The target is ImmR, a helix-turn-helix transcriptional regulator from Clostridia: MAFAERLTRLRERKGLTQEDLAKKLNISRSALSLWEIGKREPNFETTTKIADFFGVSVDYLLGRTDDPRSLKEKVFDPTYEPTEVDLEELLQIANIRFMGEKLAKQDKDKLLQIAKILWEERRKIKQEEGD

The starting binder is a nanobody: EVQLVESGGGLVQPGGSLRLSCAASGRGISTYEMGWFRQAPGKGRELVASINPGGSHTYYPDSVEGRFTISRDNAKRMVYLQMNSLRAEDTAVYYCAADDLANPRKPEYYWGQGTQVTVSS

Predicted complex (target, then binder):
């Protein structure tokens, strides 16, 4: 789904005209109109302002995901049902520590490989036990 | 499909307070933007509060800002509207509404049946 469609939907759901939203965000109404018809896209700063105003993630607004929540919001929601690759996603974006030290990207990749090996080992055991 | 049932409406005096509740069933509401709308006799529905799926961001039109507070509890599938400093012009049927932002092909709100709020001496 395109940025233009999500922007228009979010704006209309709050009952705001393009002029109303432009005033609230201190942006040009004519620029907003071009964004909503898909002729242009805003810069990153303006995209972030829009996402913050509507309370959605930038990734949602840009159409990179259908989930409007940030990953942090998803992880801390007790009703969240994670996808098969959530660990991989978390490690790619998380600034985490292990044994008192920050993990570099190469270390995260190695940990994911180890976790996949252990996961596949567990699946074999379950299959052999007559699952 | 999510189903919404409002409760907590009633008669209150001007300056009084009332808390509306909205119970969701059928599906969890964690990806839904939730809102409260109201409709006075002879008028269209107007938004009075909305809250993003994560619960961290709220929006209010100027007519109720500072007087109304929306909150949500995704685990209990509940949405609340605390209404303070009520005025006669707040008299309306109040509707809970859900917008599934994760499904852009469903552009319409799911609506509850409404609960009457009457502010009168």
């Amino acid at each position: 789904m395109a940025f233009a469609e999500r922007l228009t939907r979010l704006r209309e759901r709050k009952g705001l005209t393009q002029e109303d939203l432009a005033k609230k965000l201190n942006i040009s109404r004519s620029a907003l109109s071009l964004w909503e018809i898909g002729k242009r896209e805003p810069n990153f700063e303006t995209t972030t302002k829009i996402a913050d105003f509507f309370g959605v993630s930038v990734d949602y607004l840009l159409g990179r995901t259908d989930d409007p929540r940030s990953l942090k919001e998803k992880v801390f929601d007790p009703t969240y049902e994670p996808t098969e690759v959530d660990l991989e996603e978390l490690l790619q974006i998380a600034n985490i520590r292990f044994m008192g030290e920050k993990l570099a990207k190469q270390d995260k990749d190695k940990l994911l490989q180890i976790a996949k090996i252990l996961w596949e080992e567990r699946r074999k055991i379950k299959q052999e036990e007559g699952d | 499909e999510v189903q919404l049932v409002e409760s907590g409406g009633g008669l209150v005096q001007p300056g009084g307070s009332l808390r509306l509740s909205c119970a969701a069933s059928g599906r969890g509401i964690s990806t839904y933007e939730m809102g409260w709308f109201r409709q006075a006799p002879g008028k269209g529905r107007e938004l009075v509060a909305s809250i993003n799926p994560g619960g961290s961001h709220t929006y209010y039109p100027d007519s109720v800002e500072g007087r109304f507070t929306i909150s949500r509890d995704n685990a209990k599938r509940m949405v609340y509207l605390q209404m303070n400093s009520l005025r006669a012009e707040d008299t309306a049927v109040y509707y809970c509404a859900a917008d599934d932002l994760a499904n852009p092909r469903k552009p319409e709100y799911y609506w509850g049946q409404g609960t009457q709020v009457t502010v009168s001496s």

The site combines a positively charged helical stretch of the target (Arg9, Arg13 and Lys14) with nonpolar side chains including Leu10, Phe53, Tyr60 and Pro68. The nanobody's CDR3 loop meets the arginines and reaches Leu10, Tyr60 and Pro68, while its CDR2 lies along target residues Asp52 to Gly55. Numbering runs sequentially along each chain and follows no antibody scheme.

All structures and outcomes here are computed, and none has been confirmed by experiment. Each trial mutates the best design so far, called the template, and is compared with it.

Trial 1 makes Y59Q in CDR2, and predicted binding is weaker. The binder's Tyr59 rests against target Lys14. Glutamine keeps that contact, touches target Phe53 and hydrogen bonds to its backbone, while binder His57 loses contact with target Phe54. A broad aromatic ring may suit this surface better than a flexible amide, even one that adds a hydrogen bond. Tyr59 stays.

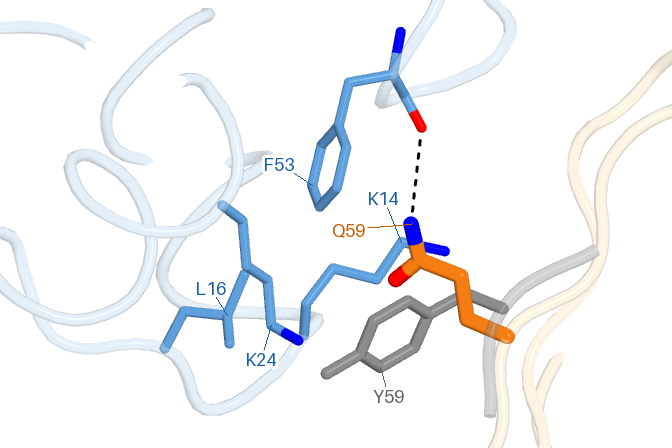
Y59Q is shown with the old side chain in gray, the new one in orange, and target Lys14, Leu16, Lys24 and Phe53 in blue. Each close-up shows one of several predicted models, with close polar atoms joined by dashes; the text counts only contacts that most of the models share.

Trial 2, D99Q in CDR3, is predicted to be deleterious. The binder's Asp99 forms salt bridges with target Arg9 and Arg13, whereas neutral glutamine only leans on Arg13. The backbone hydrogen bonds from binder Asn103 and Lys106 to Arg9 also disappear, as does binder Leu101's contact with target Leu10. The negative charge probably helps organize the loop around the arginines, and the template keeps it.

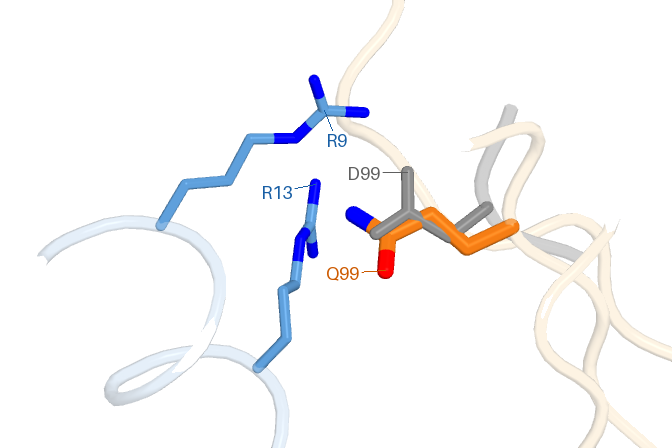
D99Q is shown beside target Arg9 and Arg13.

In trial 3, Y109L in CDR3 gives a better predicted binder. Tyrosine lies against target Arg13 and hydrogen bonds to its backbone, and leucine keeps only the packing. It may fit the hydrocarbon part of the arginine more comfortably, but the contacts alone do not explain the gain. Y109L enters the template.

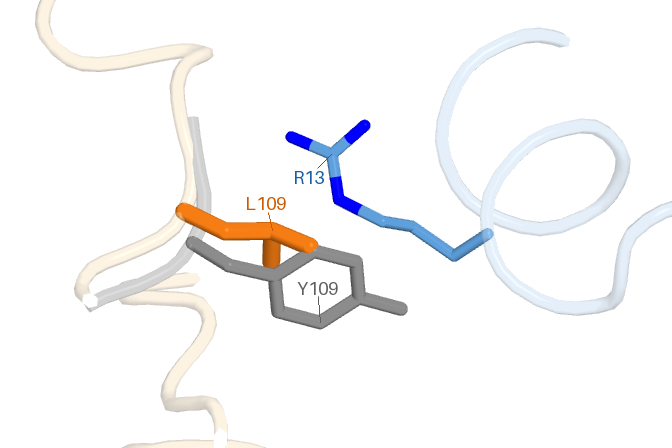
Y109L is shown next to target Arg13.

Trial 4 introduces P104Q, also in CDR3, and predicted binding is improved. Proline only grazes target Arg9. Glutamine hydrogen bonds to it and lies against target Arg6. Nearby, binder Pro107 settles against Arg9, while binder Lys106 gives up its backbone bond to that residue. A longer, polar side chain seems to engage arginines that proline can hardly reach. The mutation is carried forward.

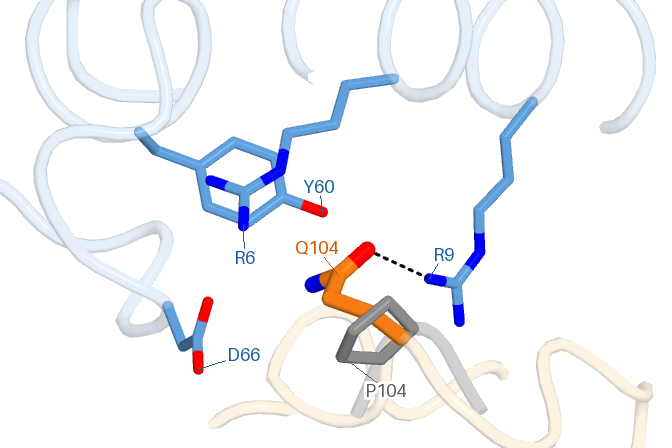
P104Q is shown among target Arg6, Arg9, Tyr60 and Asp66.

Trial 5 combines S50E + L101V, and predicted binding is much weaker. In CDR2, Glu50 replaces serine's hydrogen bond to target Lys14 with a salt bridge, but binder Glu33 loses its own bridge to that lysine. In CDR3, Val101 still touches target Pro68 and keeps the backbone bond with target Tyr60, yet lacks leucine's packing against Leu10 and Tyr60. Binder Gln104 also loses its bond to target Arg9. The shorter valine plausibly underfills the nonpolar patch, though this trial cannot separate the mutations. Neither is kept.

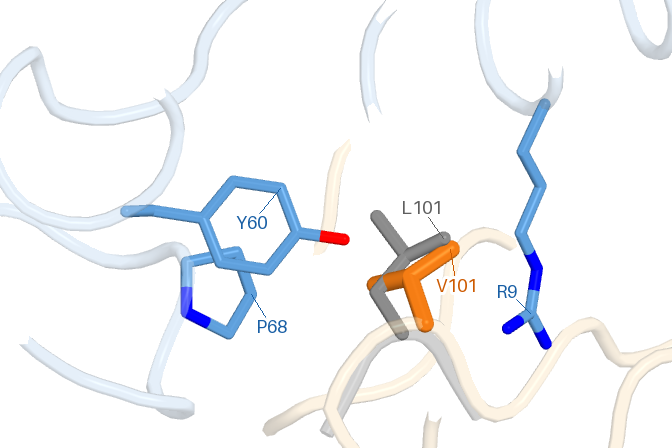
L101V is shown with target Arg9, Tyr60 and Pro68, with the old binder laid onto the new pose.

With N103R in trial 6, the design is less likely to bind, by the model. This CDR3 position bonds to target Arg9 through its backbone with either side chain. Its neighbor Gln104, however, turns from target Arg6 and Arg9 toward target Asp66. That shift, or the extra positive charge near a basic surface, could account for the loss. Asn103 remains.

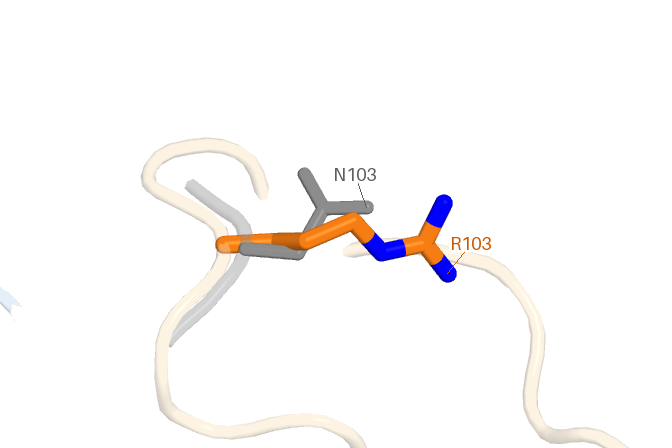
N103R is shown alone, with no target residue close enough to be drawn.

Trial 7 makes D100T in CDR3, and predicted binding is sharply reduced. The binder's Asp100 has a backbone hydrogen bond to target Arg9, which threonine scarcely contacts. The changes spread: binder Thr31 and Pro53 leave target Pro68, binder Ser30 bonds to target Thr79, and binder Asp62 pairs with target Lys24. Removing the charge or adding a branch next to the backbone may reshape the loop and shift the whole nanobody. The mutation is dropped.

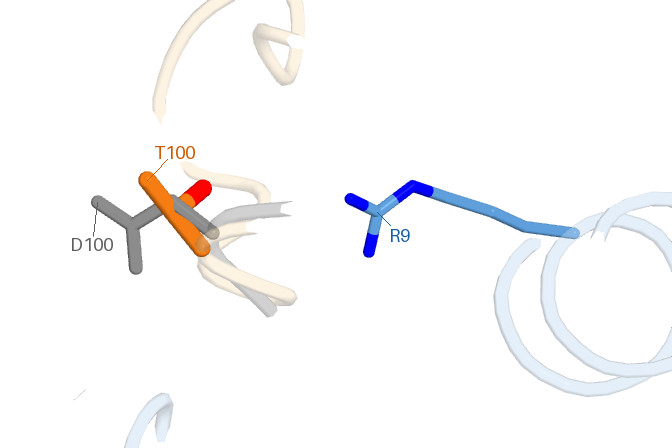
D100T is shown beside target Arg9.

Trial 8, Y59F + N103W, yields a far poorer predicted binder. Without the hydroxyl, binder Phe59 stays against target Lys14 and Phe53 but exchanges the template's contact with Lys24 for one with Leu16. Binder Trp103 loses the backbone bond to target Arg9, and neighboring Gln104 lets go of Arg6 and Arg9. A bulky tryptophan disturbing CDR3 is a reasonable suspect, but neither mutation is tested alone. Both are discarded.

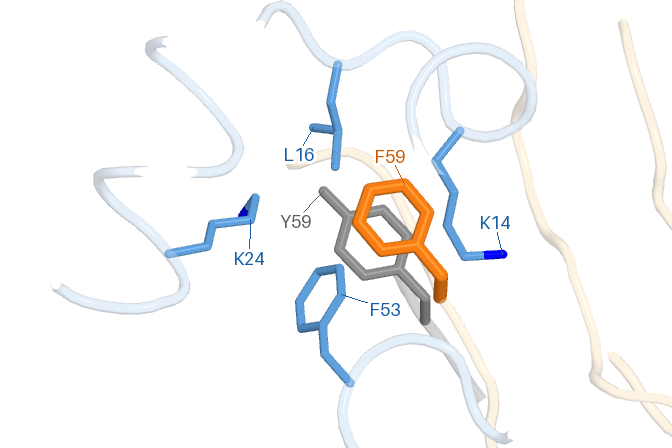
Y59F is shown with target Lys14, Leu16, Lys24 and Phe53.

Trial 9 tests L101A, which is predicted to be strongly deleterious. The binder's Leu101 nestles against target Leu10, Tyr60 and Pro68. With alanine, the model cannot place the nanobody reliably, so there are no new contacts to interpret. A methyl group is probably too small for this patch, which suggests that leucine acts as a hydrophobic anchor. The template retains it.

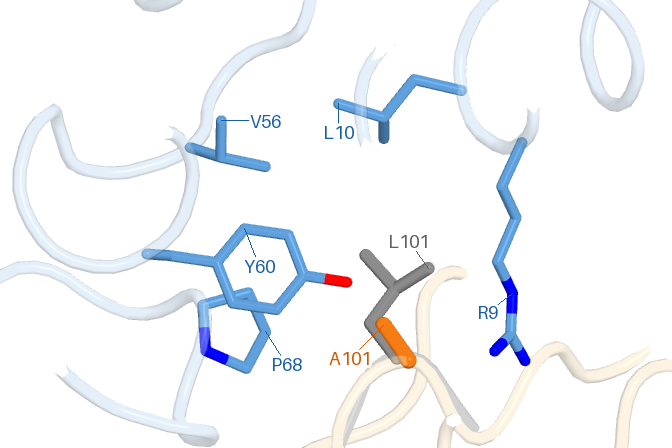
L101A is shown among target Arg9, Leu10, Val56, Tyr60 and Pro68.

In trial 10, S50I leaves predicted binding essentially unchanged. Serine's hydrogen bond to target Lys14 gives way to isoleucine packing against target Arg13 and Lys14. These charged residues have long hydrocarbon stems, so nonpolar contact may roughly repay the lost bond. With no clear gain, the template keeps Ser50.

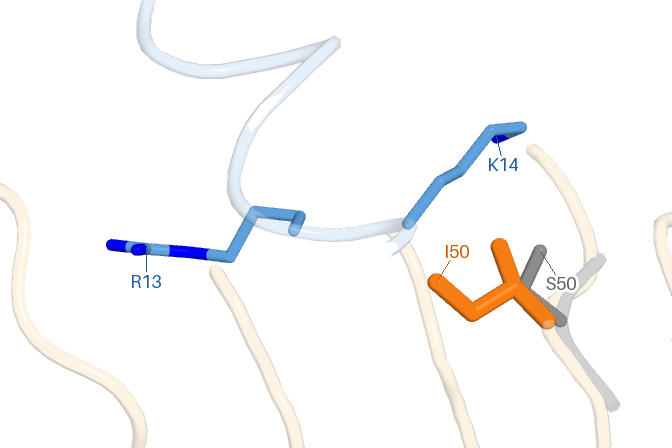
S50I is shown next to target Arg13 and Lys14.

Trial 11, P53A in CDR2, is predicted to be about neutral. Proline touches target Pro68 and Arg69, and alanine reaches only Arg69. Around target Arg9, binder Leu101 gains contact while Gln104 loses its hydrogen bond and Pro107 its packing. The ring at position 53 appears dispensable, but removing it offers no advantage, so Pro53 stays.

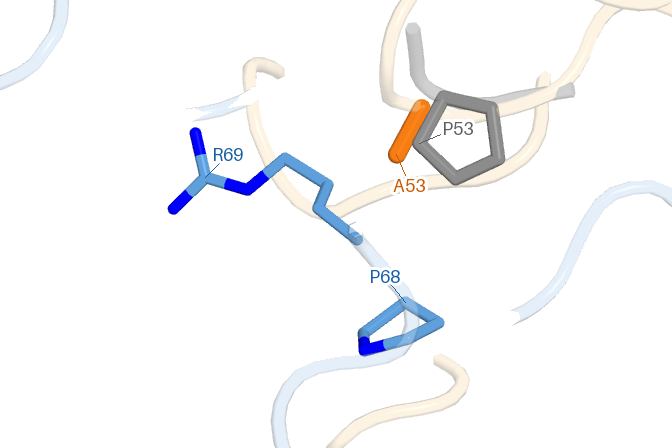
P53A is shown beside target Pro68 and Arg69.

Trial 12 makes L101R, and the design is far less likely to bind, by the model. Leucine's fit against target Leu10, Tyr60 and Pro68 is replaced by a pose too uncertain to read. Arginine has ample length, but would bring a positive charge to a nonpolar patch near target Arg9 and Arg13. Together with the alanine result, this suggests that both size and hydrophobicity matter here. Leu101 is retained.

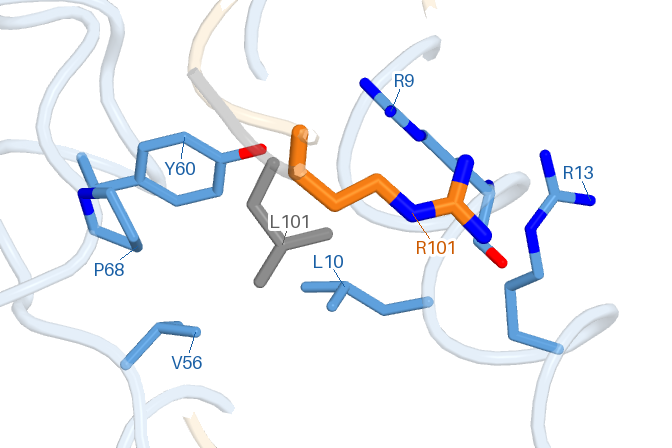
L101R is laid onto the earlier design's pose, with target Arg9, Leu10, Arg13, Val56, Tyr60 and Pro68.

After D100E in trial 13, predicted binding is about the same. Glutamate preserves the backbone hydrogen bond to target Arg9. Binder Lys106 regains its backbone bond to that arginine as Gln104 and Pro107 lose their hold on it. Unlike threonine, glutamate is acidic and unbranched near the backbone, and either property could explain why it is tolerated. The template continues with Asp100.

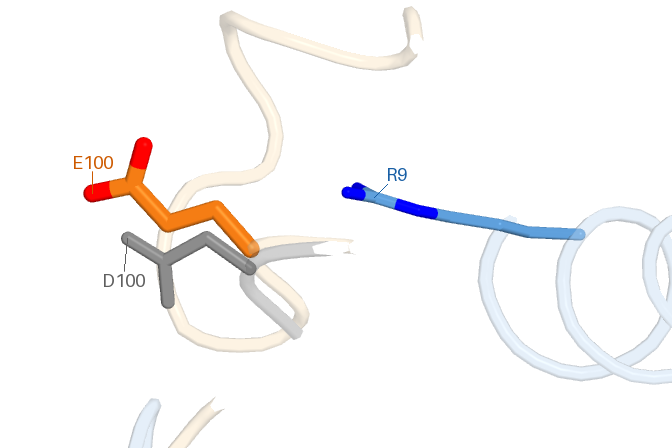
D100E is shown with target Arg9.

Trial 14 pairs Y32F + H57T, and predicted binding is stronger. Position 32, in CDR1, makes no consistent contact with the target as either residue. In CDR2, His57 hydrogen bonds to the backbone of target Asp52 and Phe53 and lies along Phe53, Phe54 and Gly55, whereas the smaller threonine touches only Gly55. These lost contacts do not explain the improvement, and the credit cannot be assigned to either mutation. Both join the template.

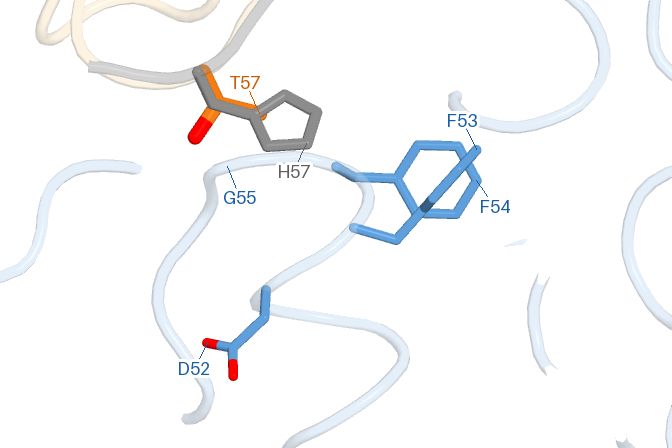
H57T is shown alongside target Asp52, Phe53, Phe54 and Gly55.

Trial 15 applies N103R to this updated template, and predicted binding is reduced. As in trial 6, the backbone bond to target Arg9 survives, while binder Gln104 leaves Arg6 and Arg9 to hydrogen bond with target Asp66. The repeat suggests a local problem in CDR3 that the CDR1 and CDR2 mutations do not relieve. Asn103 stays.

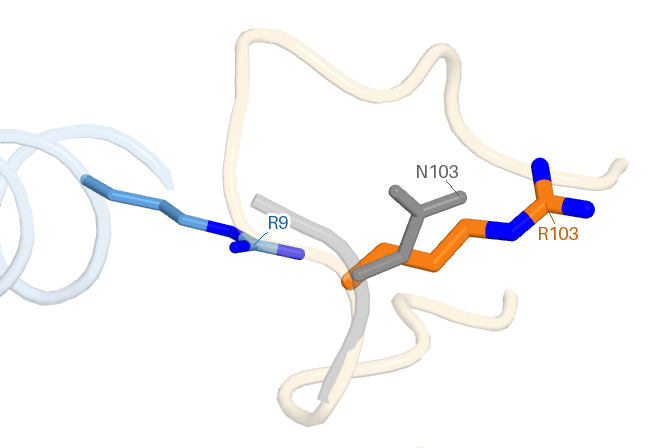
N103R is shown near target Arg9.

Trial 16, Q104P, restores the starting residue and gives a poorer predicted binder. Glutamine's contact with target Arg6 and hydrogen bond to Arg9 vanish, leaving proline just brushing Arg9. Binder Lys106 recovers its backbone bond there, and binder Pro107 loses its packing. This mirrors trial 4 and supports the idea that glutamine's reach is useful, so Gln104 is kept.

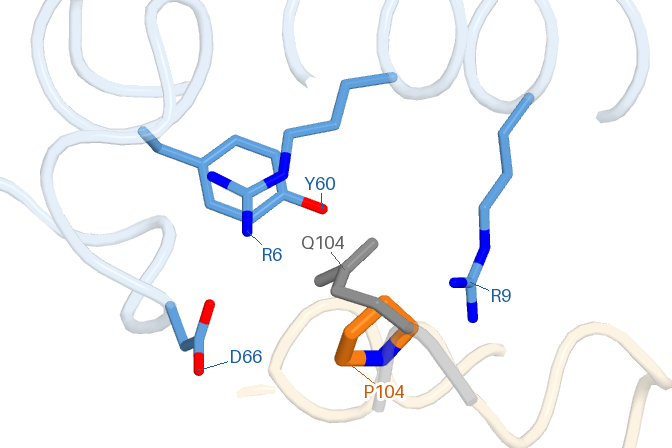
Q104P is shown among target Arg6, Arg9, Tyr60 and Asp66.

The best design is the template from trial 14, carrying Y32F + H57T + P104Q + Y109L. Its predicted binding is much stronger than that of the starting nanobody, and its interface is modelled with confidence.

Its sequence is: EVQLVESGGGLVQPGGSLRLSCAASGRGISTFEMGWFRQAPGKGRELVASINPGGSTTYYPDSVEGRFTISRDNAKRMVYLQMNSLRAEDTAVYYCAADDLANQRKPELYWGQGTQVTVSS

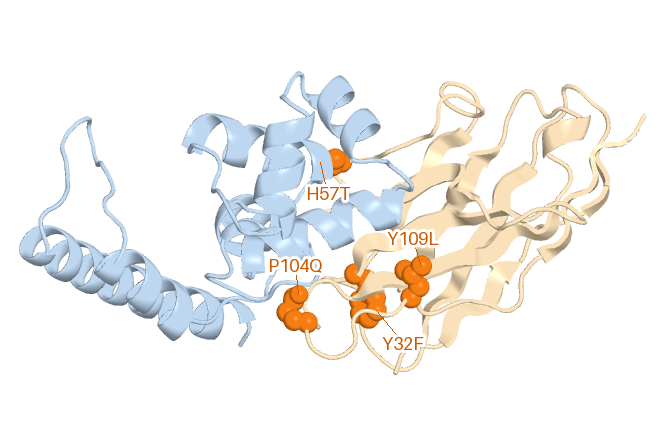
The whole final complex is shown with the target in pale blue, the binder in pale orange and the side chains that differ from the start as orange spheres.

Against ImmR, the predictions favor a CDR3 that sets a hydrophobic anchor beside acidic residues. Binder Leu101 covers target Leu10, Tyr60 and Pro68, binder Asp99 pairs with target Arg9 and Arg13, and position 100 accepts aspartate or glutamate. Further along the loop, the preferences are asparagine at 103, glutamine at 104 to reach target Arg6 and Arg9, and leucine at 109 against target Arg13.

Around target Lys14, the favored binder keeps the Glu33 salt bridge and the ring of Tyr59, while position 50 takes serine or isoleucine. Binder position 53 tolerates alanine, and Phe32 and Thr57 are supported only as a pair.

The predictions argue against a tiny or positively charged residue at binder position 101, the neutral replacements tried at 99 and 100, arginine at 103 and glutamine at 59. They also caution against judging a mutation by hydrogen bonds alone: Y59Q adds such a bond and weakens predicted binding, while Y109L gives one up and strengthens it.